# A helical minibinder against a bacterial HD/PDEase domain

The starting design, a 71-residue minibinder, lays its long first helix across a bacterial HD/PDEase domain-containing protein. Structures and effects on binding alike are computed rather than measured.

Target: MKQADMIVLKEMHLAPYIQLATALIGQRRHSGGNMFRHQIDTMAVLLDYGYIDSILLKASVVHDLFEDMPGFDRSKVLEIDDESDEVYKLILEVTKRPVESKPEFLTRIREYGSERALILKSADRISNMISLGYVTDLSFIKRYTDETEAYLFPIAARANPAMHHELVDLVTTRRSFMNRCAEI

Starting design: MEESVRERRRERRERIVKIILIIWVAEMKEDGKSKEEQEREIERFMRDLIAAFSDDDDDDDDRRRRRRRRR

The two are predicted to dock like this:
Amino acid sequence: MKQADMIVLKEMHLAPYIQLATALIGQRRHSGGNMFRHQIDTMAVLLDYGYIDSILLKASVVHDLFEDMPGFDRSKVLEIDDESDEVYKLILEVTKRPVESKPEFLTRIREYGSERALILKSADRISNMISLGYVTDLSFIKRYTDETEAYLFPIAARANPAMHHELVDLVTTRRSFMNRCAEI
Amino acid sequence: MEESVRERRRERRERIVKIILIIWVAEMKEDGKSKEEQEREIERFMRDLIAAFSDDDDDDDDRRRRRRRRR
């Protein structure tokens, strides 16, 4: 991380959004793991790709609160700072609506998502694909990997070709693992 | 391939933990908190962060396998 990037990050006012994300500490994910950790892992992916964008980074650490915490008061995001309306909008773009199937949701992002939504969803999927290494449910691994290829490759290819290449590598890795398990 | 994925995750996590701590400390200083208040808040946050990255049975399959073998 460059020194100049750290100066910019310190000025972004990220801490209040990180504080909201701590509500996810101790919440278990369906695929296993800690929900707070997943938010932070998603931000780590964005930073690794050089995204020093305040709205994107703020949204990344809280992006699952709306979907994963049914009792969460969404207006708490709107109260944080001058960028909170834009952050809130971005979170909504990457939150599945109750009336949507998963394919409908991901297709909406591909067709209508903002540039930030495409990038954020790609980083989110990279983090989740990395976490699959600890999942033992092979049918879930297969479904999630197939979903990634079908719906996230087009999103990532538009968002950032380097992120798309990482997703292809992760899909290859998970499929090789599943093939070895099937041969036993 | 799996070793490369694990290494990538480890490197990203090490970097992000340091960045978050730097961001958090900067926020405490901006709030005008006393040195004692800053130290207490940093310690509490460090405990929460360590717990979030250490307490994940599903993300530490090798640890789980070792625990099962001891039985």
């Amino acid at each position: 991380m460059k020194q100049a990037d750290m100066i910019v990050l310190k000025e972004m006012h990220l801490a209040p959004y990180i504080q909201l994300a701590t509500a996810l500490i101790g919440q278990r994910r369906h695929s296993g793991g800690n929900m707070f950790r997943h938010q932070i892992d998603t931000m780590a992916v964005l930073l690794d790709y050089g995204y020093i964008d305040s709205i994107l980074l703020k949204a990344s650490v809280v992006h699952d609160l709306f979907e994963d915490m049914p009792g969460f008061d969404r207006s708490k995001v709107l109260e944080i700072d001058d960028e909170s309306d834009e952050v809130y909008k971005l979170i909504l773009e990457v939150t599945k609506r109750p009336v949507e199937s998963k394919p409908e949701f991901l297709t909406r992002i591909r067709e209508y998502g903002s540039e930030r939504a495409l990038i954020l969803k790609s980083a989110d999927r990279i983090s989740n694909m990395i976490s699959l290494g600890y999942v033992t449910d092979l049918s879930f691994i297969k479904r999630y990997t197939d979903e990634t290829e079908a719906y996230l490759f087009p999103i990532a290819a538009r968002a950032n070709p380097a992120m798309h290449h990482e997703l292809v590598d992760l899909v290859t890795t998970r499929r090789s693992f599943m093939n070895r398990c099937a041969e036993i | 391939m799996e070793e490369s994925v694990r290494e990538r995750r480890r490197e990203r996590r090490e970097r992000i933990v340091k960045i978050i701590l730097i961001i958090w400390v900067a926020e405490m200083k901006e709030d005008g908190k006393s040195k004692e208040e800053q130290e207490r808040e940093i310690e509490r946050f460090m405990r929460d962060l360590i717990a979030a990255f250490s307490d994940d049975d599903d993300d530490d399959d090798d640890r789980r396998r070792r625990r099962r073998r001891r039985r």

Arginines early in this helix pair with target Asp41, Asp48 and Glu166. Further along, binder Ile16, Ile19 and Ile20 cover a nonpolar patch that includes target Ile40, Met43 and Leu47. The second helix rests against target Ile25, Phe36 and Arg37. Each variant is made from, and compared with, the best design so far, called the working design.

## The far end of the first helix

The predicted effect of Glu27→Tyr on binding is an improvement. The glutamate touches only target Ala15, while the tyrosine also reaches Pro16. Covering more of this nonpolar edge may explain the gain, and the substitution is kept.

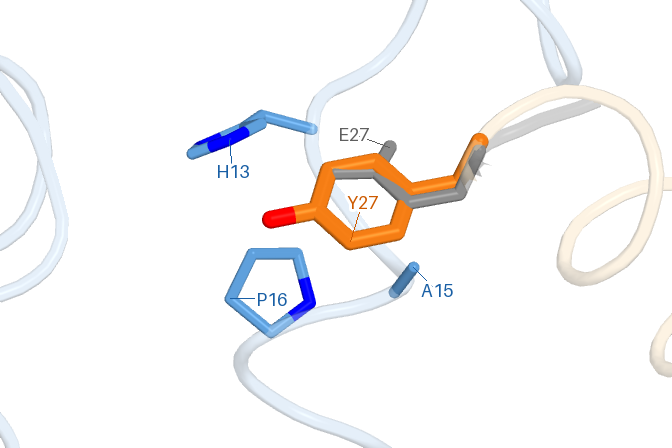
Glu27→Tyr beside target His13, Ala15 and Pro16, with the old side chain gray, the new one orange and target residues blue. Here and below, any dashes link polar atoms that lie close in one sampled model; the text follows the consensus of the predictions, so the two can differ.

With Ile22→Glu + Phe45→Met, modelled engagement of the target strengthens. Glu22 retains contact with target Met6 and forms a salt bridge to Lys10, which isoleucine could only lean against. Met45 merely grazes target Ile18 and Thr22. The charge pair is a plausible cause, though neither substitution is tested alone. Both enter the working design.

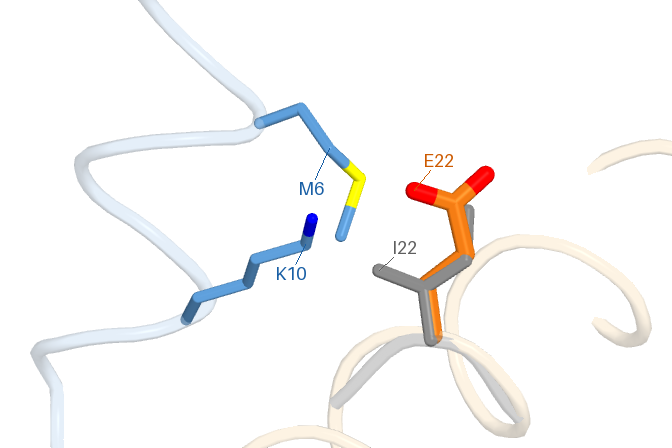
Ile22→Glu with target Met6 and Lys10.

Were the binder to take on Trp24→Tyr + Ala51→Met, no real change in binding would be expected. The smaller ring stays on target Ala15 but leaves Gln19, and Met51 only brushes target Ile25. Neither is kept.

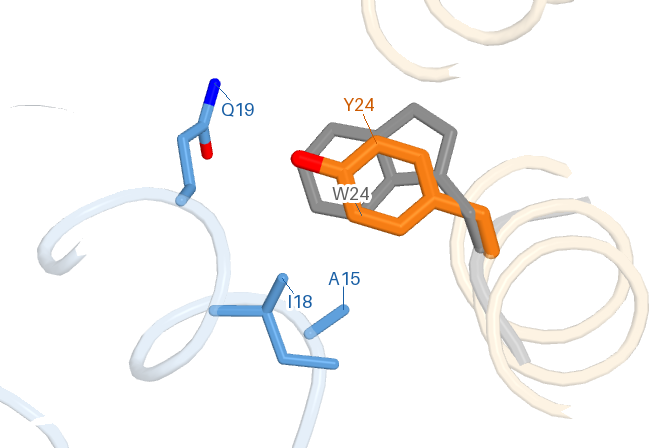
Trp24→Tyr with target Ala15, Ile18 and Gln19.

## The acidic patch and the binder's periphery

For Val5→Ile + Arg12→His + Leu49→Phe, the computed verdict is an impaired binder. Arg12 bridges target Asp48 and Glu166, whereas the shorter, mostly uncharged histidine replaces those salt bridges with hydrogen bonding to Asp48. Ile5 and Phe49 preserve their predecessors' contacts, but the binder shifts. Lost charge pairing is the likeliest explanation, and the variant is dropped.

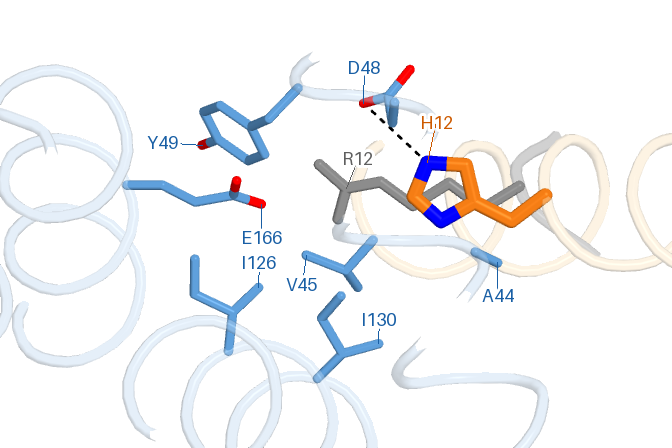
Arg12→His among target residues including Val45, Asp48 and Glu166.

The predicted effect of Arg71→Ser is neutral. Neither side chain at the binder's C-terminus holds a steady contact with the target, and arginine stays.

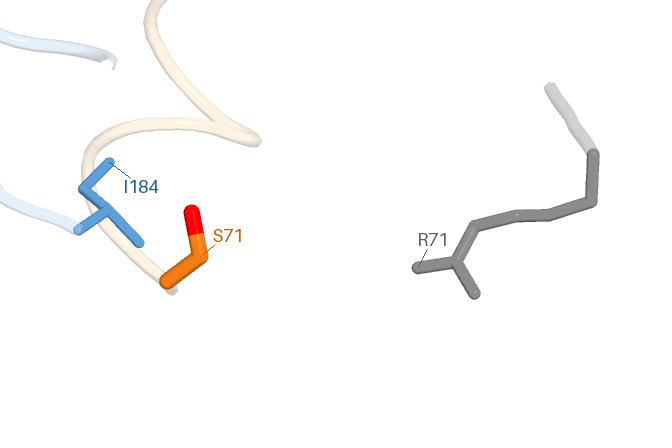
Arg71→Ser near target Ile184, with the old binder laid onto the new pose.

Modelled engagement persists essentially unchanged with Asp48→Tyr + Ala51→Leu in the binder's second helix. Position 48 trades target Ile25 for Thr22, and Leu51 finds no lasting partner. The pair is not adopted.

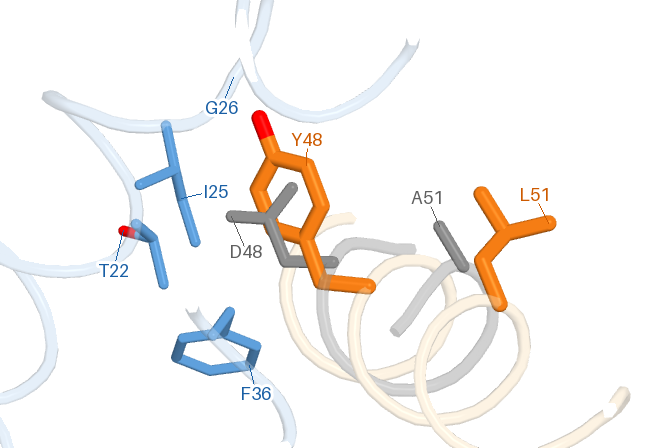
Binder Asp48→Tyr + Ala51→Leu near target Thr22, Ile25 and Phe36.

Were the binder to take on Arg63→Lys, binding would be expected to stay level. The charge is conserved, and neither residue settles against the target. The working design stands.

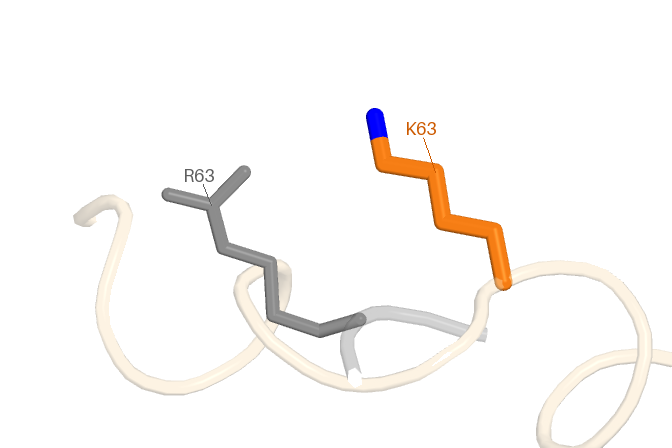
Arg63→Lys, with the old binder laid onto the new pose and no target residue close enough to draw.

## The hydrophobic centre and its charged flank

For Ile16→Met + Ile19→Pro + Ile20→Leu, the computed verdict is a severely impaired binder. Met16 extends to target Leu47, but Pro19 loses that residue, Leu20 loses target Ile18 and Met43, and the binder shifts. Proline lacks the backbone amide hydrogen that a mid-helix position needs, so distortion of the helix is a reasonable suspicion, although thinner packing could contribute. All are discarded.

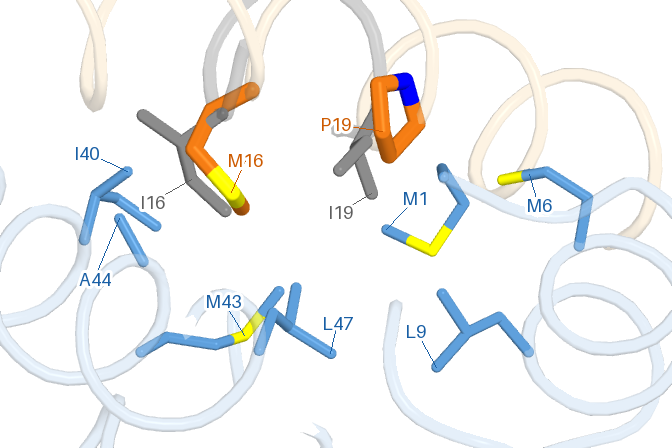
Ile16→Met + Ile19→Pro among target residues including Met6, Ile40, Met43 and Leu47.

The predicted effect of Arg9→Tyr + Ala51→Asn is neutral. Tyr9 stays on target Ile130 but gives up arginine's packing and hydrogen bond with Tyr134, while Asn51 has no steady partner. As the binder shifts, its Val5 leaves target Ile130 and Leu170, and its Arg12 and Trp24 pick up target Ala44 and Ile18, perhaps in compensation. The variant is not retained.

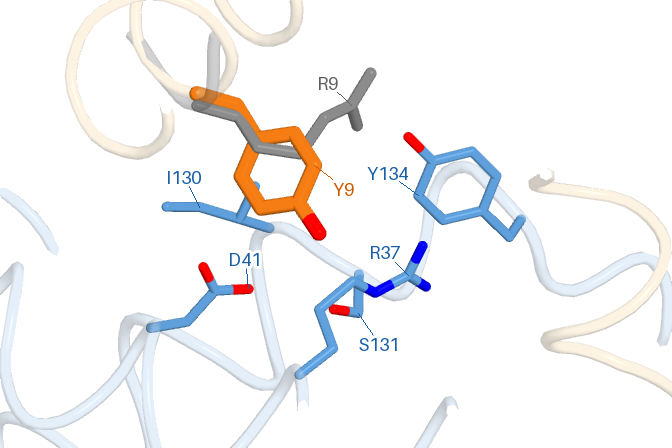
Arg9→Tyr near target Ile130, Ser131 and Tyr134.

Modelled engagement holds steady with Ile16→Val + Asp55→Glu + Asp58→Gln. Valine, one carbon shorter, loses target Met43 but still covers Ile40 and Ala44. Glu55 drops aspartate's salt bridge to target Arg28, and position 58 remains uninvolved. These losses appear tolerable, but nothing is carried forward.

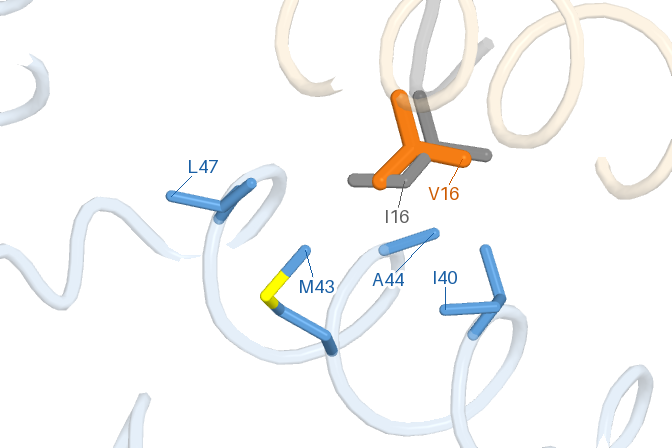
Ile16→Val with target Ile40, Met43, Ala44 and Leu47.

Were the binder to take on Val5→Thr + Arg9→Lys, a loss of binding would be expected. Thr5 puts a hydroxyl where valine had a methyl and loses target Leu170, while Lys9 no longer reaches target Tyr134. The Arg9→Tyr variant loses these contacts too without a predicted penalty, so they cannot fully explain the result. The pair is rejected.

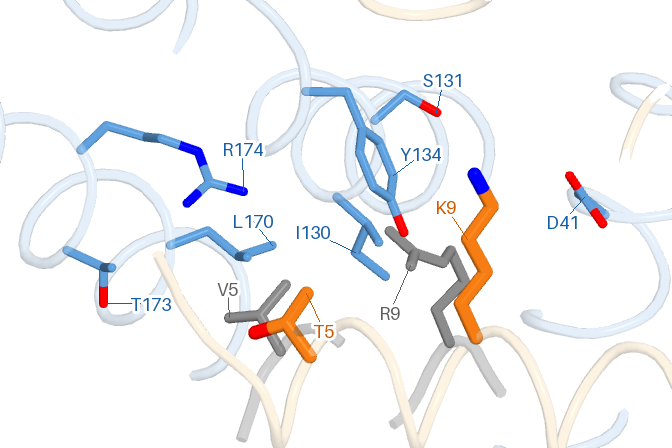
Val5→Thr + Arg9→Lys among target residues including Ile130, Tyr134 and Leu170.

## Around the second helix

For binder Asp48→Tyr alone, the computed verdict is an equivalent binder. Contact again moves from target Ile25 to Thr22, apparently an even exchange, and aspartate remains.

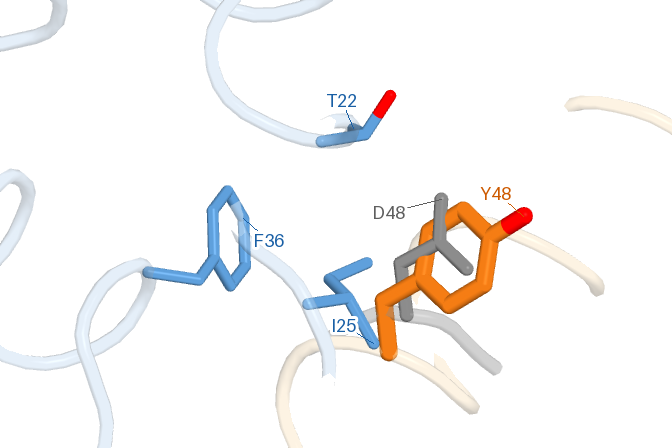
Binder Asp48→Tyr with target Thr22, Ile25 and Phe36.

The predicted effect of Arg13→Trp + Ala52→Ser is a reduction in binding. Tryptophan removes a like-charge approach to target Arg37 and touches Ile40, but forfeits the salt bridge to Asp41, which binder Arg9 takes over. Ser52 loses alanine's contact with target Phe36 and its backbone hydrogen bond to Arg37. Either change could be responsible, and neither is kept.

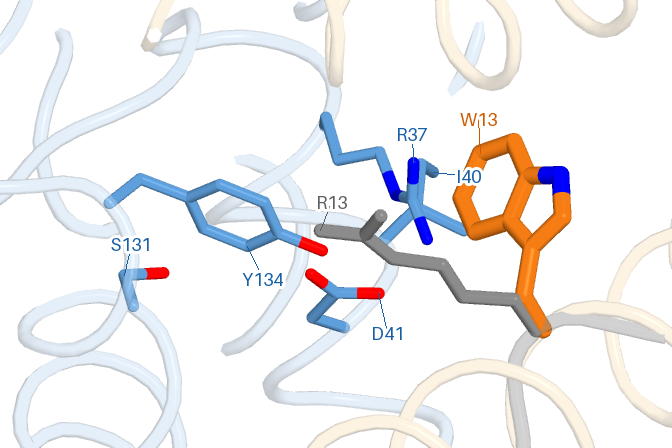
Arg13→Trp among target residues including Arg37, Ile40 and Asp41.

Modelled engagement is much the same with binder Asp48→Asn. The amide rests on target Ile25 as the acid does, suggesting that charge matters little here. The working design is unchanged.

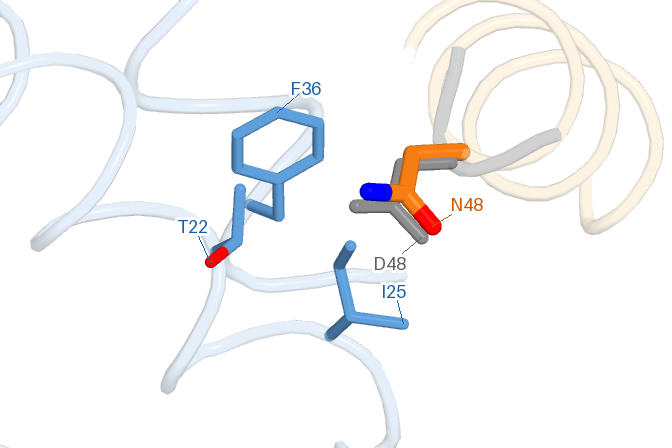
Binder Asp48→Asn with target Thr22, Ile25 and Phe36.

## Along both helices

Were the binder to take on Ile23→Val + Trp24→His + Asp48→Tyr, an improvement in binding would be expected. Val23 keeps target Leu9 while releasing Met6, Leu14 and Ala15. His24 adds target Ile18 to tryptophan's Ala15 and Gln19, and Tyr48 now spans both Thr22 and Ile25. Binder Tyr27 and Glu30 also reach target His13. Since Tyr48 alone is neutral, the smaller residues at 23 and 24 may let the helices settle more closely, but no substitution can claim the credit. This becomes the working design.

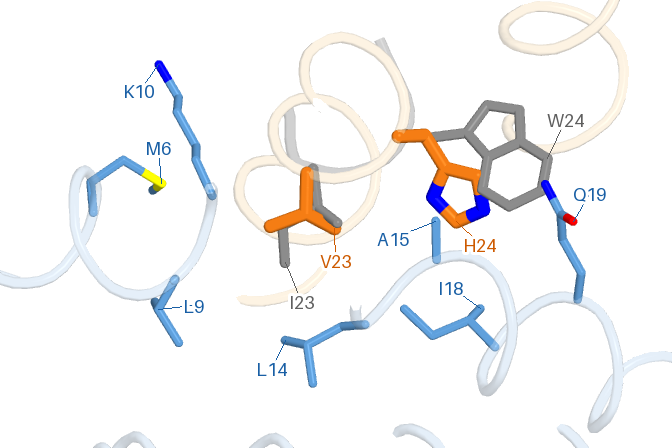
Ile23→Val + Trp24→His among target residues including Leu9, Ala15, Ile18 and Gln19.

For the reversion Tyr27→Glu, the computed verdict is an equivalent binder. Glutamate now reaches target Pro16 as well as Ala15, and hydrogen-bonds to His13 in place of binder Glu30. Covering this edge seems to matter more than having a ring. Tyrosine is retained.

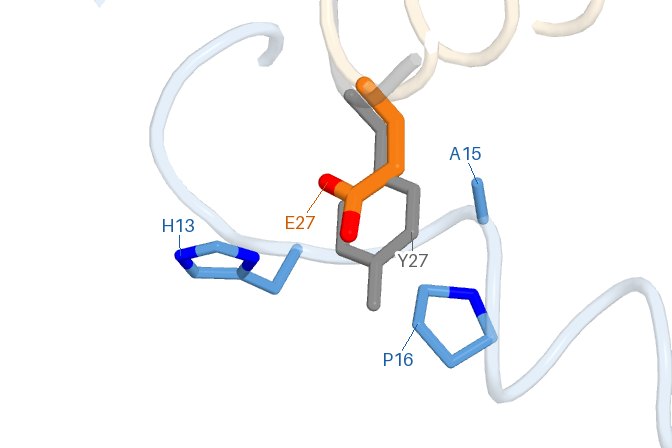
Tyr27→Glu with target His13, Ala15 and Pro16.

The predicted effect of Arg8→Phe + Ile16→Val + Tyr48→Phe is weaker binding. Phe8 abandons the salt bridge to target Glu166 and scarcely meets target Asp48. Nearby, binder Val5 leaves target Ile130 and Leu170. Val16 again loses target Met43, as in an earlier neutral variant, and Phe48 keeps tyrosine's contacts, so suspicion falls mainly on the loss of Arg8. The variant is set aside.

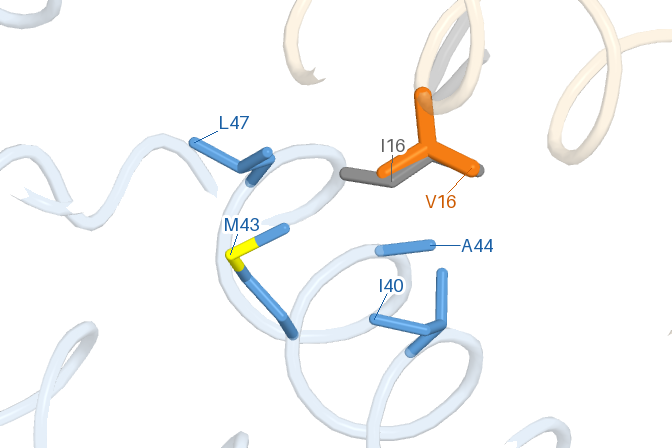
Ile16→Val beside target Ile40, Met43, Ala44 and Leu47.

## The whole interface

The best design carries Ile22→Glu + Ile23→Val + Trp24→His + Glu27→Tyr + Phe45→Met + Asp48→Tyr. It is predicted to bind far better than the starting design, with a confidently modelled interface.

Final design: MEESVRERRRERRERIVKIILEVHVAYMKEDGKSKEEQEREIERMMRYLIAAFSDDDDDDDDRRRRRRRRR

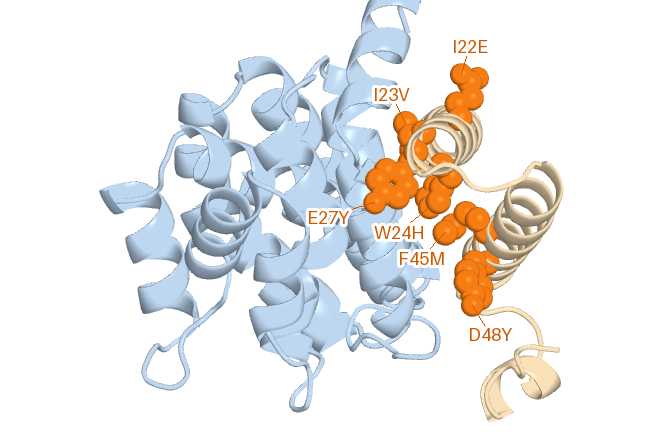
The final complex, with the target pale blue, the binder pale orange and side chains that differ from the start as orange spheres.

The predictions favor an unbroken first helix with aliphatic side chains at binder positions 16, 19 and 20, over target Ile18, Ile40, Met43 and Leu47. Beside this core, they favor arginines at 8, 12 and 13 facing target Glu166, Asp48 and Asp41, and valine at 5 against target Ile130 and Leu170. At the far end, they favor glutamate at 22 for target Lys10, compact residues at 23 and 24, and a side chain at 27 that covers target Ala15 and Pro16. On the second helix, the best design sets Tyr48 across target Thr22 and Ile25, and Ala52 against target Phe36 and Arg37.

Most of these preferences are inferred from combined substitutions. The predictions argue most strongly against disturbing the core, particularly with proline, and also against placing uncharged rings opposite the acidic patch. The changes tried at binder positions 51, 55, 58, 63 and 71 offer no predicted gain.